User: The target is a bacterial MJ1316 RNA cyclic group end recognition domain-containing protein: MIPIQDLLHRIRWDPEFGRGEFVIGYYDRVEHKIIRVQFREIAFPKDGPGVFELIDHEGQVHTIPLHRVRSVYKNGELIWHRE
The starting antibody Fv, numbered sequentially along each chain, is: VH: QVQLQQSGADLVRPGASVKLSCTASGFTFTKNLMHWVKQRPEQGLEWIGRIYPKNGDTKYAPKFQDKATLTADTSSNTAYLQLSSLTSEDTAVYYCGRFDDQDSWGQGTTLTVSS VL: DIVMTQSQKLMSTSVGDRVSITCKASQIVEDDVAWYQQKPGQSPKPLIYLASLRHTGVPDRFTGSGSGTDFTLTINNVQSDDLADYFCLQDDKEPYTFGAGTKLELK

Co-folded model of the target and the binder:
Amino acid sequence: MIPIQDLLHRIRWDPEFGRGEFVIGYYDRVEHKIIRVQFREIAFPKDGPGVFELIDHEGQVHTIPLHRVRSVYKNGELIWHRE
Amino acid sequence: QVQLQQSGADLVRPGASVKLSCTASGFTFTKNLMHWVKQRPEQGLEWIGRIYPKNGDTKYAPKFQDKATLTADTSSNTAYLQLSSLTSEDTAVYYCGRFDDQDSWGQGTTLTVSS
Amino acid sequence: DIVMTQSQKLMSTSVGDRVSITCKASQIVEDDVAWYQQKPGQSPKPLIYLASLRHTGVPDRFTGSGSGTDFTLTINNVQSDDLADYFCLQDDKEPYTFGAGTKLELK
């Protein structure tokens, strides 16, 4: 499997590959389970220090390191994973 | 504004038990792990464990597994650390807090165990 | 348990200096390292999380670096208000473990 940073970069910037619906599965240390979010719901900080951001309904930013990403789906198909 | 308000200093005798409290405001209590940390001058900072208030799930460091009991009351947004069979080794400052990107600490509770 | 080693127990410095405080993990902890400042009688103040990200309100003269096992907190242009104890935490694996601390004092 390619490094997760390279995959996410490709989803963001490759107009052909990035076409479609992407879902990211990450390990949530609070719930102790994999949480799935749509790629369009996450943000990447300008300096890209190996994290992504989610905003909850109260406006609070949650910063998640890429090393907790466990799966990526493209149009419902698993295209990337790790244990 | 996030606040973790801890109970006041306590002086107790060896062999007793004590229950320290930590009341949260400014964030959703049930969506955050609450951690407890012990600090002594010579032994530094030690992680005791954490609780998930939503369902009461706990994890303890091995050395505290027979010493500490973590509970939470979601109606009062209060987490509790109970310490049993107190000895002089339990004399310390105890903190509650969150880690990671939401890192915040209570002001600490000084516990003195003295005969 | 993962041991976090701060080899420098005490560092003497002057206002305006650049200091680097190190922390080494006994095994790989990815980027899951935090740095704290603590002054006497106060609770720890969060500075850095995920090895390099500053918490809100932390001056940019505090920088964190490193990954895997070797981590550094750098304080540029040290101010008198920066004189305190500094310690690292790994929060990659439970039980979470702290470094023993590095005291920064004025020459």
Where is the site?

Expert: It spans the target's loop residues Arg29 to Glu31, Asp47, Gly48 and Glu58, strand residues His32, Val51 and Gln60 to Pro65, and helical His67 and Arg68. All structures and binding outcomes here are computed, not measured. Each design is compared with the reference, the best so far.

User: Heavy-chain Leu33 in CDR-H1 rests against target Val30, and light-chain Glu30 in CDR-L1 against His67. Should heavy-chain L33T + light-chain E30D be considered a gain-of-binding design?

Expert: No, it is predicted to lose much binding, and no reliable pose emerges. Shorter side chains may fall short of their partners, but neither swap can be singled out.

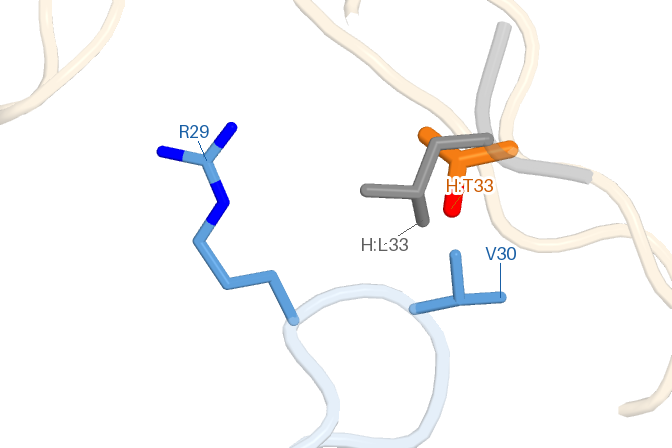
Heavy-chain L33T near target Arg29 and Val30, with the old side chain gray, the new orange and target residues blue. In every panel, a dashed line is a polar contact in that particular model; a bond that most other predictions lack is treated as absent in the text.

User: Heavy-chain Asp100 in CDR-H3 forms salt bridges with target Arg29 and Arg68. Does D100N make a better binder?

Expert: No, a far worse one by prediction, with its placement uncertain. Asparagine keeps the shape but drops the charge, which these arginines probably need.

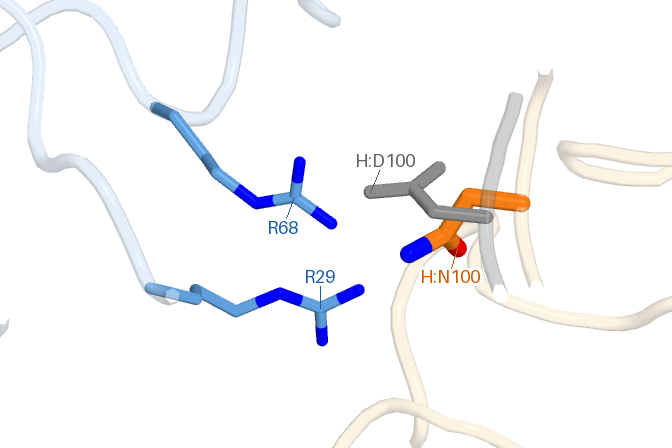
Heavy-chain D100N with target Arg29 and Arg68.

User: Heavy-chain Gln102 in CDR-H3 lies against target Gln60, hydrogen-bonding to it and to Val61's backbone. Would Q102L bind less well than the reference?

Expert: Yes, far less well in the model, which finds no convincing pose. Leucine's side chain cannot hydrogen-bond, so it likely leaves this polar strand unsatisfied.

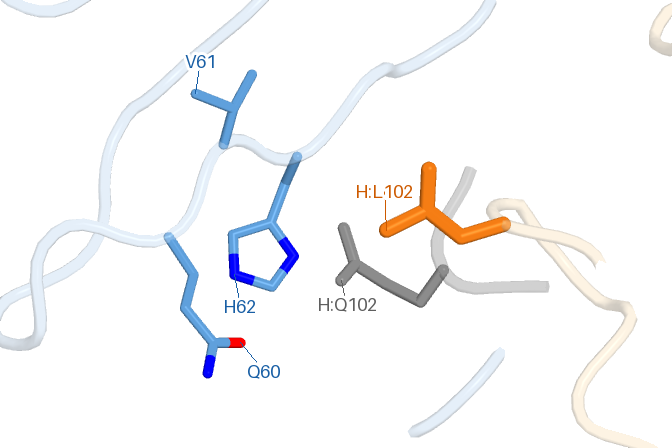
Heavy-chain Q102L with target Gln60, Val61 and His62.

User: Back at heavy-chain Leu33, against target Val30, does binding get worse or better with L33I alone?

Expert: Much worse, the prediction says, with no dependable pose. Isoleucine is just as hydrophobic, so shape probably matters: like threonine, it branches next to the backbone.

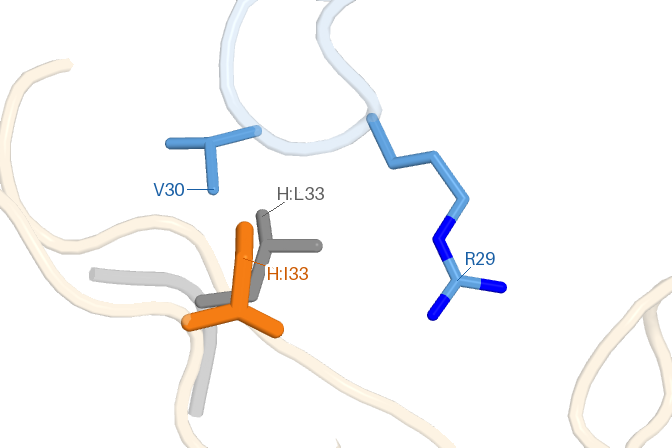
Heavy-chain L33I with target Arg29 and Val30.

User: Light-chain Asp32 in CDR-L1 hydrogen-bonds to target His67 and pairs with Arg68. Indicate whether D32W raises, lowers or preserves binding.

Expert: It lowers predicted binding sharply, and the complex cannot be placed with confidence. Tryptophan removes the charge facing Arg68 and may crowd the helix.

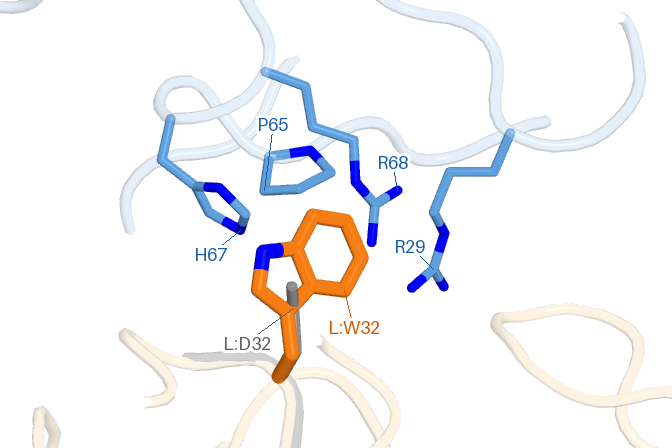
Light-chain D32W, laid onto the earlier design's pose, with target Arg29, Pro65, His67 and Arg68.

User: Heavy-chain Thr28 in CDR-H1 hydrogen-bonds to target Glu58. Say whether T28H hurts or helps.

Expert: Neither, by prediction, so the reference stays. Histidine leans on Glu58 without the hydrogen bond, suggesting that bond is dispensable.

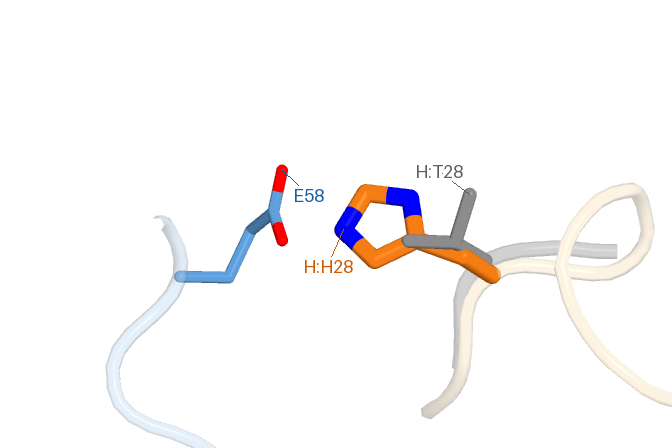
Heavy-chain T28H with target Glu58.

User: Heavy-chain Tyr52 in CDR-H2 contacts target Val30 and Glu31, hydrogen-bonding to the latter. Should Y52H be considered a gain-of-binding swap?

Expert: Yes, it gains predicted binding and becomes the reference. Histidine keeps those contacts, while heavy-chain Lys54 loses its salt bridge to Glu31. The smaller ring may fit this loop better, though the contacts don't explain the gain.

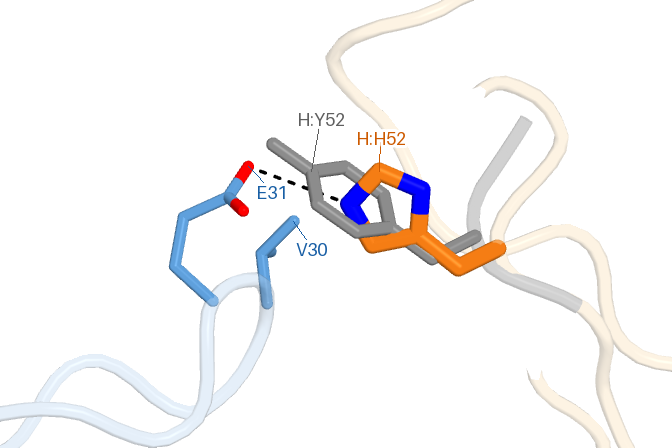
Heavy-chain Y52H with target Val30 and Glu31.

User: Heavy-chain Asp100 pairs with target Arg29 and Arg68, and light-chain Asp91 in CDR-L3 holds Arg29 by a salt bridge and a backbone hydrogen bond. Does heavy-chain D100S + light-chain D91L make a better binder?

Expert: No, a much worse one is expected, with no trustworthy pose. Stripping negative charge from around Arg29 is the likely cause, though Asp91's share is unknown.

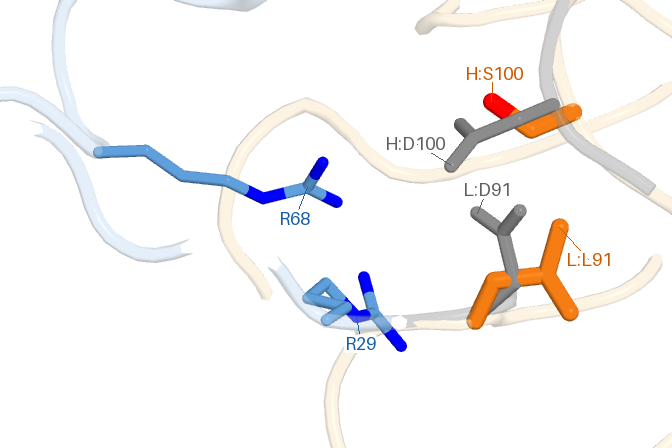
Light-chain D91L and heavy-chain D100S with target Arg29 and Arg68.

User: Would light-chain D32N, replacing the aspartate bonded to target His67 and Arg68, bind less well than the reference?

Expert: Yes, less well as modelled. Asparagine only hydrogen-bonds to Arg68, and light-chain Asp31 takes over the bond to His67. Light-chain Glu30 loses His67, and light-chain Leu53 loses Val51. A neutral amide apparently cannot replace the salt bridge.

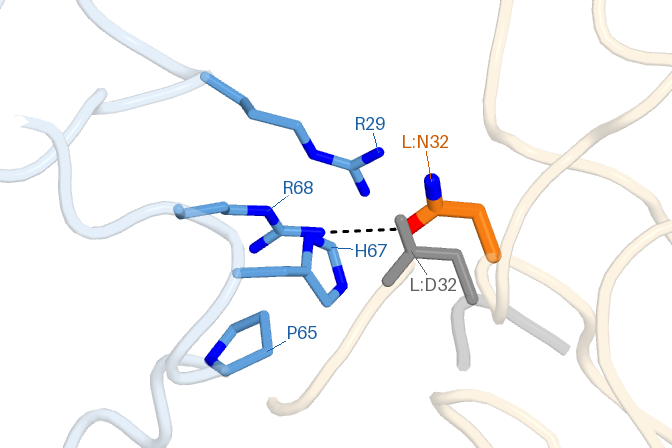
Light-chain D32N with target Arg29, Pro65, His67 and Arg68.

User: Does binding get worse or better with heavy-chain D100P, at the aspartate bridging target Arg29 and Arg68?

Expert: Far worse, the model suggests. Proline only grazes Arg29, heavy-chain His52 lets go of Glu31, and heavy-chain Asp101 loses its bond to Thr63's backbone. Besides lacking charge, proline may distort the loop.

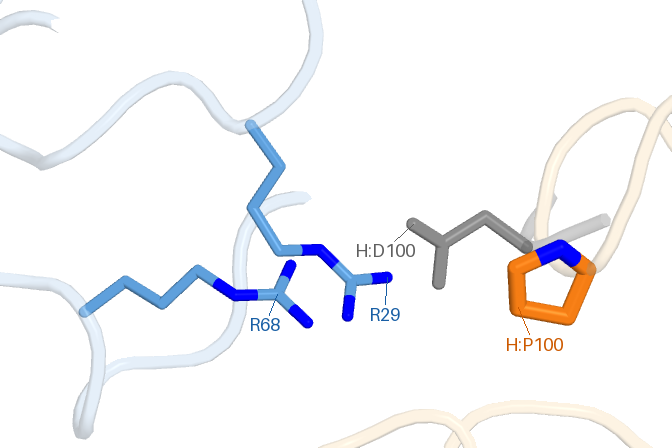
Heavy-chain D100P with target Arg29 and Arg68.

User: Light-chain Asp31 in CDR-L1 just brushes target His67. Indicate whether D31E raises, lowers or preserves binding.

Expert: It raises predicted binding and joins Y52H in the reference. Glutamate also hardly reaches His67, but neighboring light-chain Asp32 gains a salt bridge to Arg29, so the benefit may be indirect.

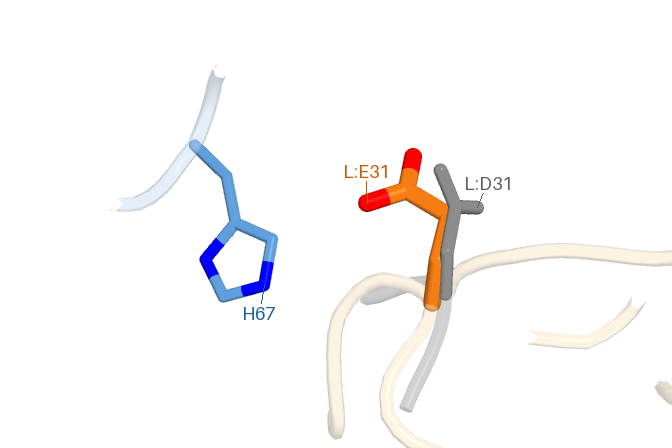
Light-chain D31E with target His67.

User: Say whether heavy-chain D100T, in place of the aspartate paired with target Arg29 and Arg68, hurts or helps.

Expert: It hurts predicted binding badly. Threonine makes only glancing contact with Arg29. Every replacement tried here is neutral, which points to charge as the requirement.

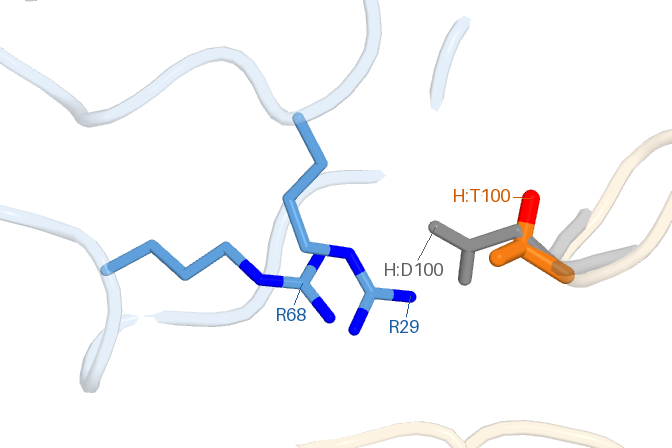
Heavy-chain D100T with target Arg29 and Arg68.

User: Heavy-chain Asp101 in CDR-H3 sits against target Thr63 and hydrogen-bonds to its backbone. Should D101S be considered a gain-of-binding swap?

Expert: No, the computed loss is large. Serine merely skims Val61, His62 and Thr63, and heavy-chain Gln102 loses its bond to Gln60. Serine is probably too short to anchor the loop on this strand.

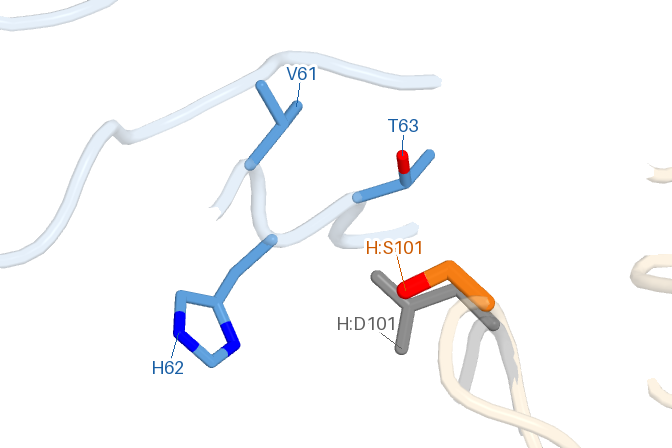
Heavy-chain D101S with target Val61, His62 and Thr63.

User: In CDR-L2, light-chain Leu50 touches target Pro65, and Leu53 touches Val51. Does L50Y + L53M make a better binder?

Expert: Yes, by prediction it does, and both swaps enter the reference. Tyrosine lies along Thr63, Ile64 and Pro65 and hydrogen-bonds to Thr63's backbone, while methionine reaches Gly48 as well as Val51. Fuller coverage of this largely nonpolar patch probably helps, but the credit cannot be divided.

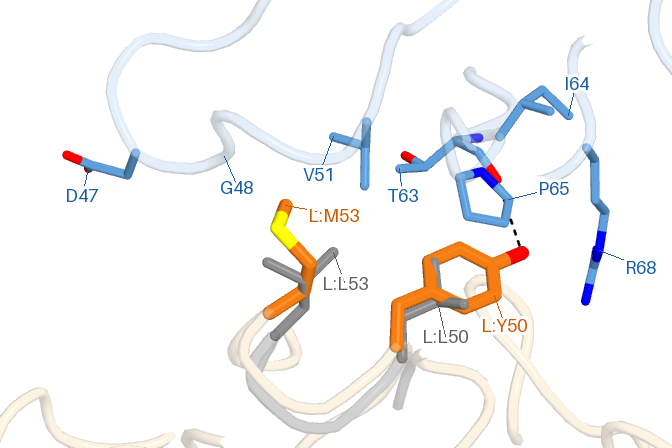
Light-chain L50Y + L53M with target Asp47, Gly48, Val51, Thr63, Ile64, Pro65 and Arg68.

User: Light-chain Asp32 still bonds to target His67 and Arg68. Would D32Y bind less well than the reference?

Expert: Yes, it is expected to bind far less well. Tyrosine presses against Arg29, Pro65, His67 and Arg68, hydrogen-bonding to His67 and Arg68, but the salt bridge is gone. Neighbors rearrange too, with light-chain Tyr50 trading its Thr63 backbone bond for one to His67. Extra contact apparently cannot make up for the charge.

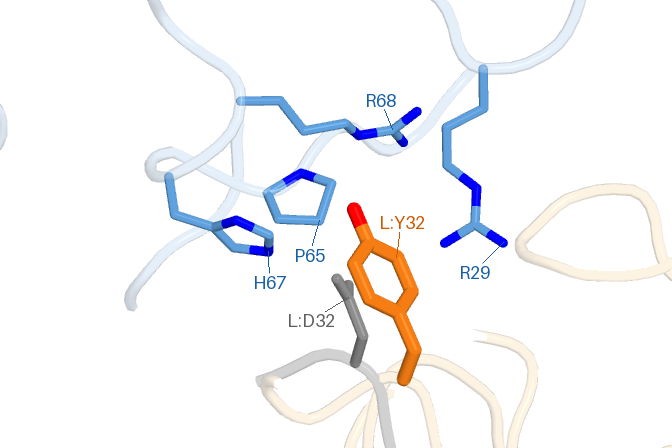
Light-chain D32Y with target Arg29, Pro65, His67 and Arg68.

User: Light-chain Tyr49, a framework residue, rests on target Thr63. Does binding get worse or better with Y49D?

Expert: Much worse, as computed. Aspartate makes no lasting target contact. Among other shifts, heavy-chain Asp100 loses its salt bridge to Arg68, and heavy-chain Asp101 no longer rests on Thr63. The ring may brace CDR-H3 as well as covering Thr63.

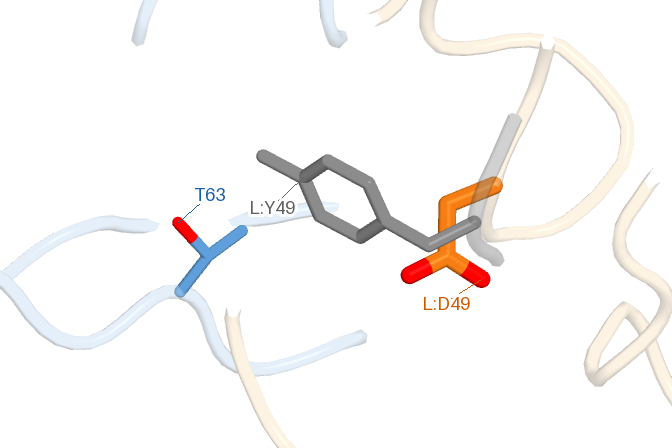
Light-chain Y49D with target Thr63.

User: Which design is best overall, and what does this target want?

Expert: The best carries heavy-chain Y52H and light-chain D31E + L50Y + L53M. It has a confidently modelled interface and is predicted to bind far better than the start: VH: QVQLQQSGADLVRPGASVKLSCTASGFTFTKNLMHWVKQRPEQGLEWIGRIHPKNGDTKYAPKFQDKATLTADTSSNTAYLQLSSLTSEDTAVYYCGRFDDQDSWGQGTTLTVSS VL: DIVMTQSQKLMSTSVGDRVSITCKASQIVEEDVAWYQQKPGQSPKPLIYYASMRHTGVPDRFTGSGSGTDFTLTINNVQSDDLADYFCLQDDKEPYTFGAGTKLELK

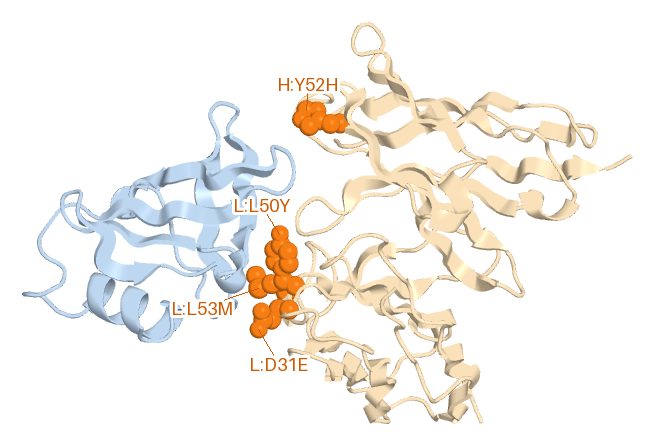
The final complex, with the target pale blue, the binder pale orange and the changed side chains as orange spheres.

The predictions favor negative charge facing the target's arginines: aspartate at heavy-chain 100 and light-chain 32, which end up paired with Arg68, and probably at light-chain 91, paired with Arg29. Along the target's Gln60 to Thr63 strand, they favor hydrogen bonds from heavy-chain Asp101 and Gln102, with light-chain Tyr49 covering Thr63.

The target's Val30 and Glu31 appear to suit heavy-chain Leu33 and His52, while the patch around Val51 and Pro65 suits light-chain Tyr50 and Met53 together. Glutamate is preferred to aspartate at light-chain 31, and heavy-chain 28 accepts threonine or histidine.

The predictions argue against neutralizing the aspartates facing the arginines, even with rings that add contact. They also disfavor branching next to the backbone at heavy-chain 33, a shorter side chain at heavy-chain 101, a nonpolar one at heavy-chain 102, and a small acid at light-chain 49.